Recognition of a RelE/ParE family toxin by a minibinder

A protein surface that mixes charged and nonpolar groups poses a double problem: a partner must cover the nonpolar groups while leaving each charge with water or a suitable counterpart. The site considered here, on a bacterial type II toxin-antitoxin system RelE/ParE family toxin, spread such a mixture over a helix and its neighbouring loops and strands. Its partner was an 80-residue minibinder, mutated in steps that were each compared with the current lead. All structures and outcomes described here were predicted by a model, and none was measured.

Target sequence: MKKIRAVFYKTTGGIEPVREFLKEHSAPDKRIVGADIATVEFGWPIGMPTCKPLGEGLWEVRSNISDGRIVRIIFCIINGQMILLHGFIKKDRKTPKVDLDLAKHRKKELQ

Starting binder sequence: NINKDMADRMVISPKEADEHWLQRLLPAIEKAKSEAELQSLEKDMKRFLSGFKFYYGDAVNDDIADFKRRFYAAMAKKRQ

In silico complex, binder last:
């Protein structure tokens, strides 16, 4: 399979939600997230534990960042690109339905 | 394009990239429950190193050799 490149989902208003989400974090934490995204770019398709399938063409990559927090990024693959749809911090809960539904909505807009 | 975006946000060295993933991959080998899972991890590893080499070129040949050595040592230990 040809290599893929990560790109940020962009709203109709020009906002890139995952880029804005990542800006909230320190440089070292962003480097960790960048390394996990790069792993997917270099090696896609990659299965568990690196990428968790969420169904309906959605996947999740996780990054263990400072203070025991876990960044989760939901993405899809369209036309050989890894589209970063939604990013959020794990709390001691399952992936919230609202986060999954938001990613589904954004993916649908790209199709 | 993503290359410009990567320069704006996240810069990682080749050494950081391969070591970062190896540290996630080694525990996955230990936790694998079947030969099929081990073979899936090996396919993922080979695909990653191919992409890694393509992106960085010959500068990462020693890193790739070390990565493979450590990966296959863990595989052999698991398969004992």
């Amino acid at each position: 399979m040809k290599k893929i490149r990560a790109v940020f989902y962009k709203t109709t208003g020009g906002i890139e939600p995952v880029r804005e989400f990542l800006k909230e974090h320190s440089a070292p934490d962003k480097r960790i997230v960048g390394a996990d995204i790069a792993t997917v770019e270099f090696g896609w398709p990659i299965g568990m534990p690196t990428c968790k399938p969420l169904g309906e063409g959605l996947w999740e990559v996780r990054s263990n960042i400072s203070d025991g927090r876990i960044v989760r990024i939901i993405f899809c693959i369209i036309n050989g690109q890894m589209i970063l749809l939604h990013g959020f911090i794990k709390k001691d809960r399952k992936t919230p339905k609202v986060d999954l539904d938001l990613a589904k909505h954004r993916k649908k807009e790209l199709q | 394009n993503i290359n410009k975006d990567m320069a704006d946000r996240m810069v990682i060295s080749p050494k950081e990239a391969d070591e970062h993933w190896l540290q996630r991959l080694l525990p996955a080998i230990e936790k694998a429950k079947s030969e099929a899972e081990l073979q899936s991890l090996e396919k993922d590893m080979k695909r990653f190193l191919s992409g890694f080499k393509f992106y960085y070129g010959d500068a990462v040949n020693d890193d790739i050799a070390d990565f493979k050595r450590r990966f296959y040592a863990a595989m052999a230990k698991k398969r004992q």

The first step, Arg9→Met, improved predicted affinity over the starting design. In the binder's first helix, the arginine had only grazed target Lys30, whereas methionine rested against it. Replacing a positive charge beside a lysine with a neutral, flexible chain probably eased repulsion. This variant became the current lead.

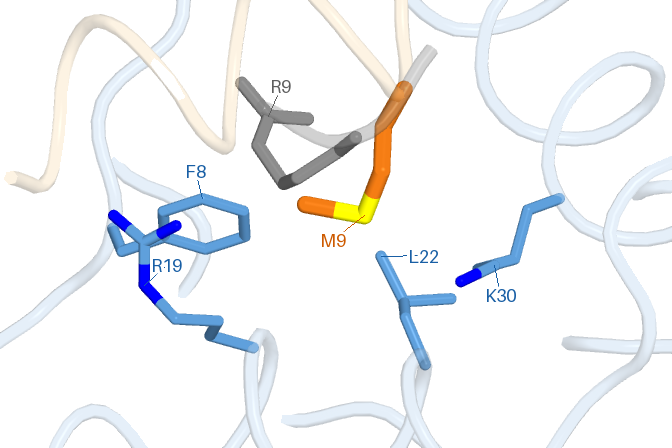
Arg9→Met, with the old side chain in gray, the new one in orange, and target Phe8, Arg19, Leu22 and Lys30 in blue. The close-ups each come from a single predicted structure, whose polar contacts are dashed; the text follows the consensus of the predictions, so the two can differ.

With Met9→Trp, the complex was expected to be about as stable as before. The indole kept the contact with target Lys30 and also reached Leu22 and Gly34, while binder Arg24 settled against target Asp36. Losing the charge at position 9 apparently mattered more than covering extra surface, and methionine stayed.

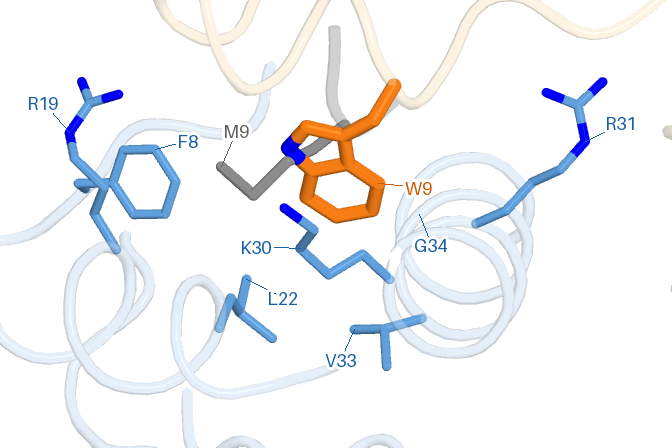
Met9→Trp among target residues including Leu22, Lys30 and Gly34.

The Asp5→Ser variant, set against the current lead, was a stronger predicted binder. This loop residue gave up a salt bridge to target Arg19 and lay against target Arg5 instead. Binder Lys4 and Met6 formed backbone hydrogen bonds with target Phe8 and Ala6, and binder Asn3 met target Val7, although binder Met9 left target Lys30. In the starting design the aspartate had also been near target Glu16, so relief of repulsion may have contributed alongside the rearrangement. Serine was carried forward.

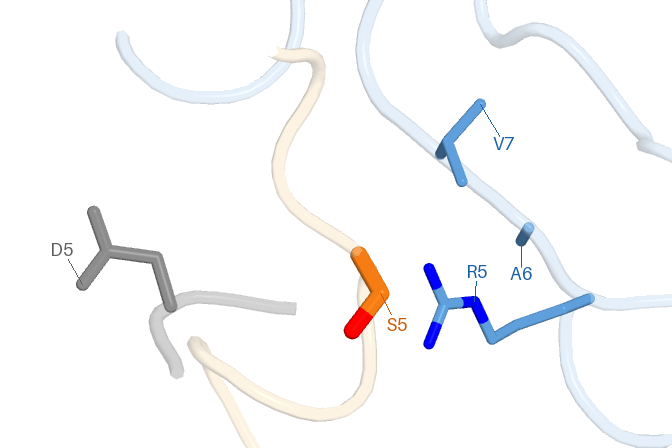
Asp5→Ser beside target Arg5, Ala6 and Val7, with the old binder laid onto the new pose.

Next came Val11→Gly, which greatly helped predicted binding. Both residues made a backbone hydrogen bond from this binder loop to target Arg31, and the differences lay earlier in the chain. Binder Ser5 now met target Phe42, and binder Met6 lay against target Gly34 and Ala38, while the recently gained contacts with target Ala6, Val7 and Phe8 disappeared. Glycine permits backbone angles that branched valine resists, which may have let the binder's amino-terminal segment settle against the target helix. The mutation was kept.

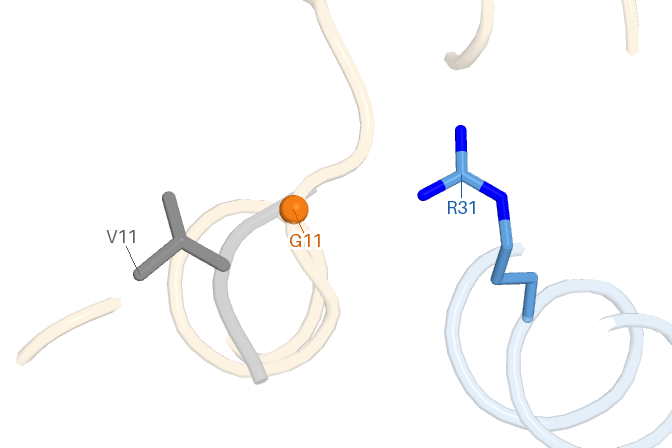
Val11→Gly beside target Arg31.

Modelled in complex with the target, Asp18→Ser/Trp21→Tyr appeared to be a stronger binder. Both positions lay in the binder's second helix, where residue 18 had no consistent target contact in either form. Tyrosine kept tryptophan's contact with target Thr39, lost its hydrogen bond to Thr50 and reached Ile46. Elsewhere, binder Ser5 gained a hydrogen bond to target Glu41, and binder Met6 left target Ala38. The smaller ring may have fitted better, but neither mutation was tested alone. Both entered the current lead.

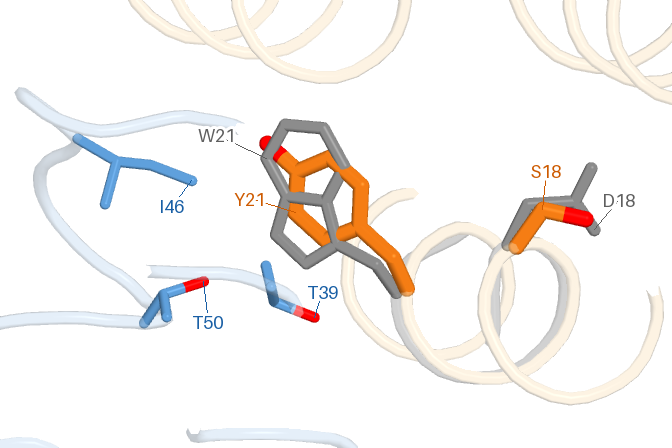
Asp18→Ser/Trp21→Tyr with target Thr39, Ile46 and Thr50.

In the Phe54→Ser variant, the binder's computed hold on the target was essentially unchanged. This third-helix residue exchanged a ring lying against target Lys3 for a hydrogen bond to the same lysine. One modest interaction may have replaced another, and the lead kept phenylalanine.

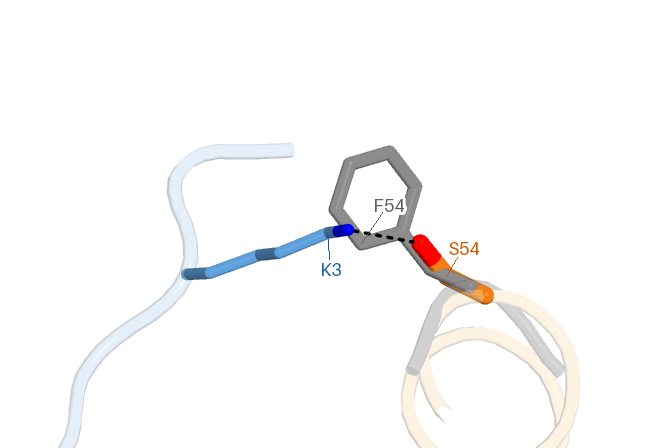
Phe54→Ser beside target Lys3.

For Ala17→Ser/Phe54→Ser, predicted affinity showed no real departure from the current lead. Alanine in the binder's second helix had made no lasting target contact, and its replacement only brushed target Ala38 and Phe42. Binder Ser54 this time left target Lys3 and merely approached Met1. Neither hydroxyl found a firm partner on the target, and the pair was set aside.

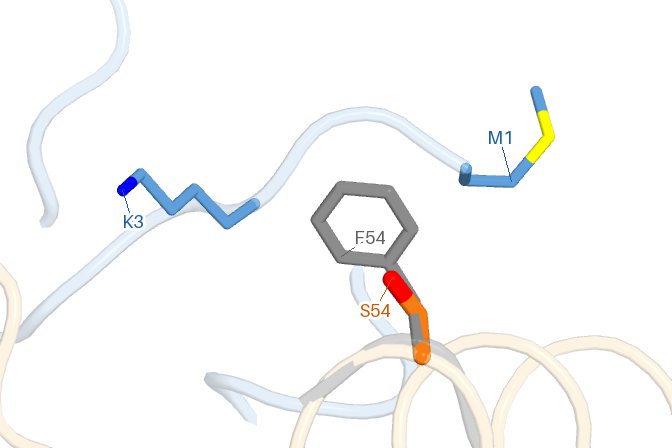
Phe54→Ser, from the double mutation, with target Met1 and Lys3.

With Phe54→Tyr, the modelled complex remained about as stable as before. Either ring lay against target Lys3, and the added hydroxyl made no new interaction across the interface. The lead was unchanged.

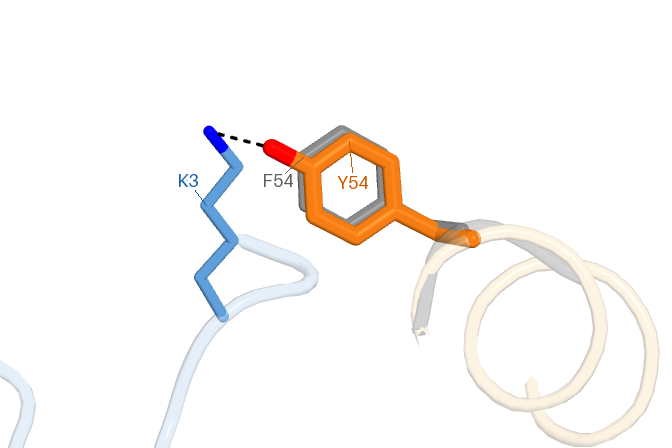
Phe54→Tyr beside target Lys3.

Set against the current lead, Ile2→Glu/Arg24→Lys was predicted to be an equivalent binder. Near the binder's amino terminus, isoleucine had skimmed target Arg5, Val7 and Gln81, and glutamate stayed only loosely near Arg5. In the second helix, lysine preserved arginine's salt bridge to target Asp36 and its hydrogen bond to the Arg62 backbone, but lost that to the Pro49 backbone. Either cation seemed able to serve the aspartate. Neither mutation was retained.

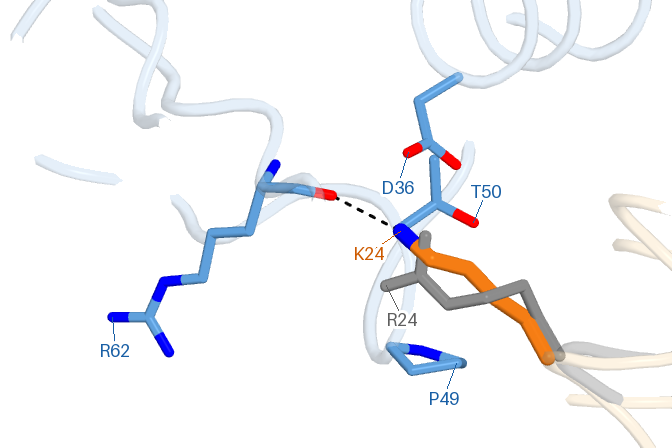
Arg24→Lys with target Asp36, Pro49, Thr50 and Arg62.

Next came Ser50→Asp, which made no appreciable difference to predicted binding. Serine in the binder's third helix had scarcely reached target Met1, and aspartate scarcely reached target Lys3. No salt bridge formed despite the opposite charges, and serine stayed.

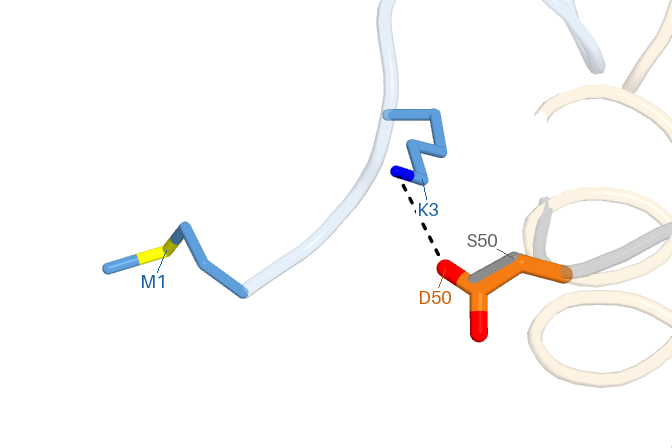
Ser50→Asp near target Met1 and Lys3.

Modelled with the target, the Ile12→Tyr variant appeared to be a weaker binder. From the loop before the binder's second helix, isoleucine had covered target Arg31, Gly34 and Ala35, whereas tyrosine traded Arg31 for Ala38. Binder Ser5 lost target Glu41 and Phe42, and binder Met6 lost target Gly34. New contacts from binder Met9 to target Phe8 and Arg19, and from binder Met10 to target Leu22, did not compensate. The long ring probably displaced the amino-terminal segment from the target helix, and isoleucine was retained.

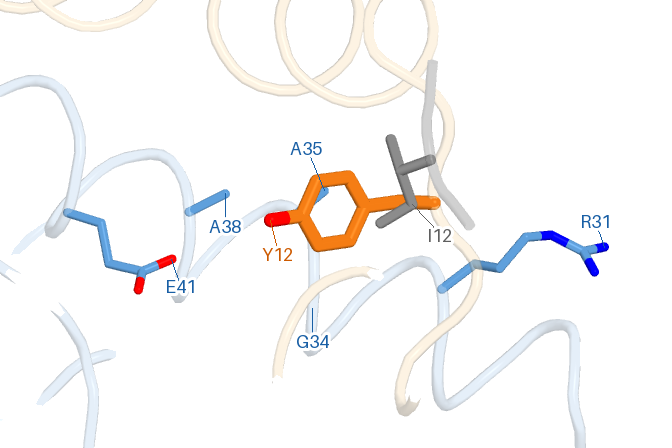
Ile12→Tyr with target Arg31, Gly34, Ala35, Ala38 and Glu41.

With Ser50→Leu, the complex was expected to be about as stable as the current lead. Leucine made fuller contact with target Met1 than serine had, but a chain terminus is often mobile and may offer little reward for covering it. The mutation was not kept.

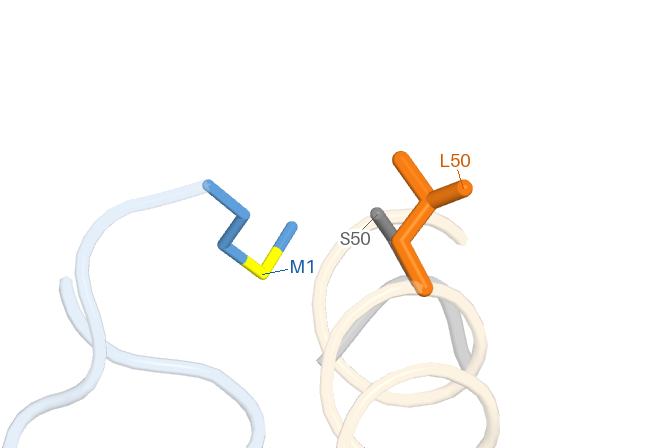
Ser50→Leu beside target Met1.

The Phe48→Tyr variant, compared with the current lead, was computed to bind about equally well. From the binder's third helix, both rings lay against target Thr39 and Phe42, and tyrosine also reached Gly43. The shared aromatic ring presumably supplied what mattered, and phenylalanine stayed.

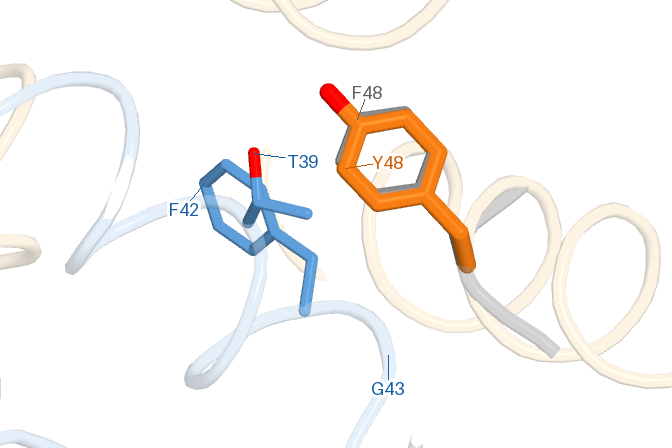
Phe48→Tyr with target Thr39, Phe42 and Gly43.

The following step, His20→Asn, left predicted binding much as it was. In the binder's second helix, asparagine preserved the contact with target Ala35 and the hydrogen bond to Asp36, though it no longer nestled against that aspartate. An amide could apparently stand in for the imidazole as a donor. The lead kept histidine.

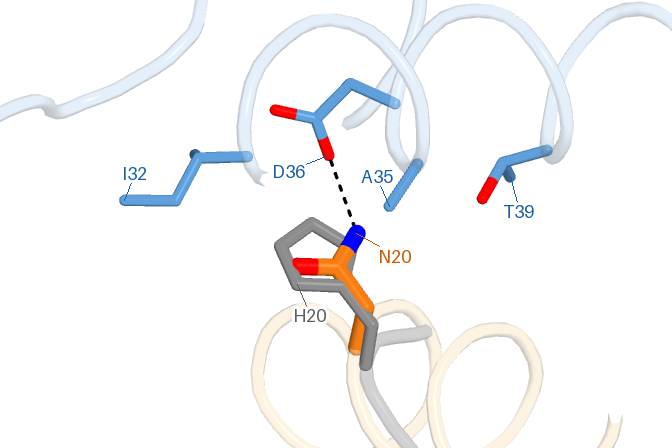
His20→Asn with target Ile32, Ala35, Asp36 and Thr39.

In the modelled complex, the Phe52→Asn variant appeared to bind more weakly. Both side chains reached target Phe42 from the binder's third helix, but a small polar amide was probably a poorer partner for that ring and costlier to strip of water. The hydrogen bond from binder Ser5 to target Glu41 was also lost. Phenylalanine was retained.

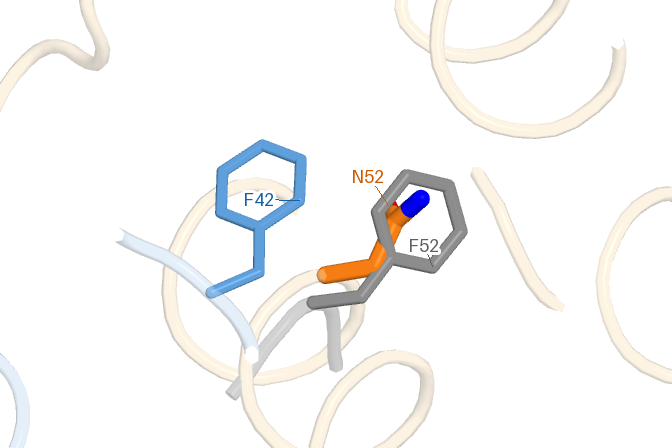
Phe52→Asn beside target Phe42.

In the Phe54→Asp variant, the binder's predicted hold on the target was about the same. Aspartate only grazed target Lys3, where the ring had rested, and formed no salt bridge. Together with serine and tyrosine, it suggested that this position contributed little. The mutation was not adopted.

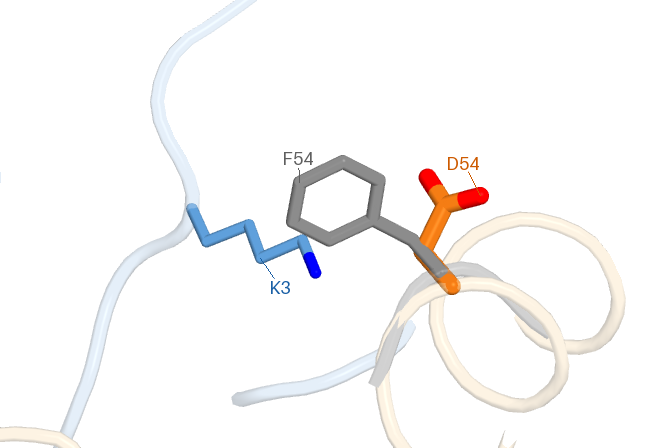
Phe54→Asp beside target Lys3.

The best design overall carried Asp5→Ser/Arg9→Met/Val11→Gly/Asp18→Ser/Trp21→Tyr. It was predicted to bind far better than the starting design, and its interface was modelled with confidence.

Final binder sequence: NINKSMADMMGISPKEASEHYLQRLLPAIEKAKSEAELQSLEKDMKRFLSGFKFYYGDAVNDDIADFKRRFYAAMAKKRQ

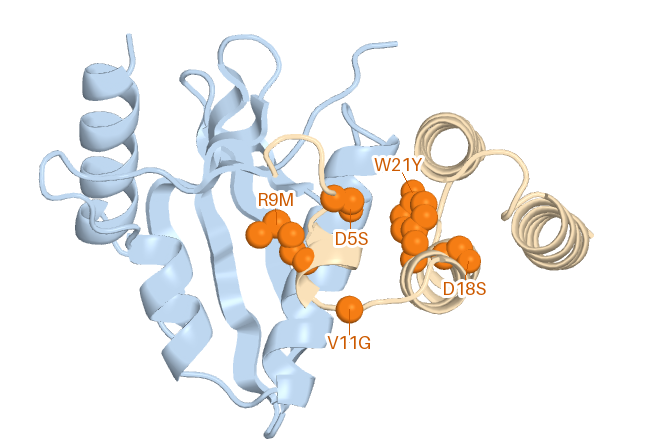
The final complex, with the target in pale blue, the binder in pale orange and the side chains that differ from the start as orange spheres.

Taken together, the predictions favoured an aromatic surround for target Phe42, supplied by binder Phe48, Phe52, Tyr55 and Tyr56. Tyrosine served equally at position 48, whereas a small amide at 52 was a liability. Along target Arg31, Gly34 and Ala35, they favoured a binder loop with glycine at 11, the largest single gain, and isoleucine rather than a bulky tyrosine at 12. They also preferred neutral residues to the binder's original Asp5 and Arg9, and favoured binder Tyr21 against target Thr39 and Ile46, though it was tested only together with Ser18.

The favoured design met the target's charges with binder Glu16 opposite target Arg31, binder Ser5 opposite target Glu41, and a hydrogen-bond donor at 20 and a cation at 24 opposite target Asp36. The predictions gave no reward for extra bulk at binder positions 9 and 50, or for acids at 50 and 54 near the target's amino terminus.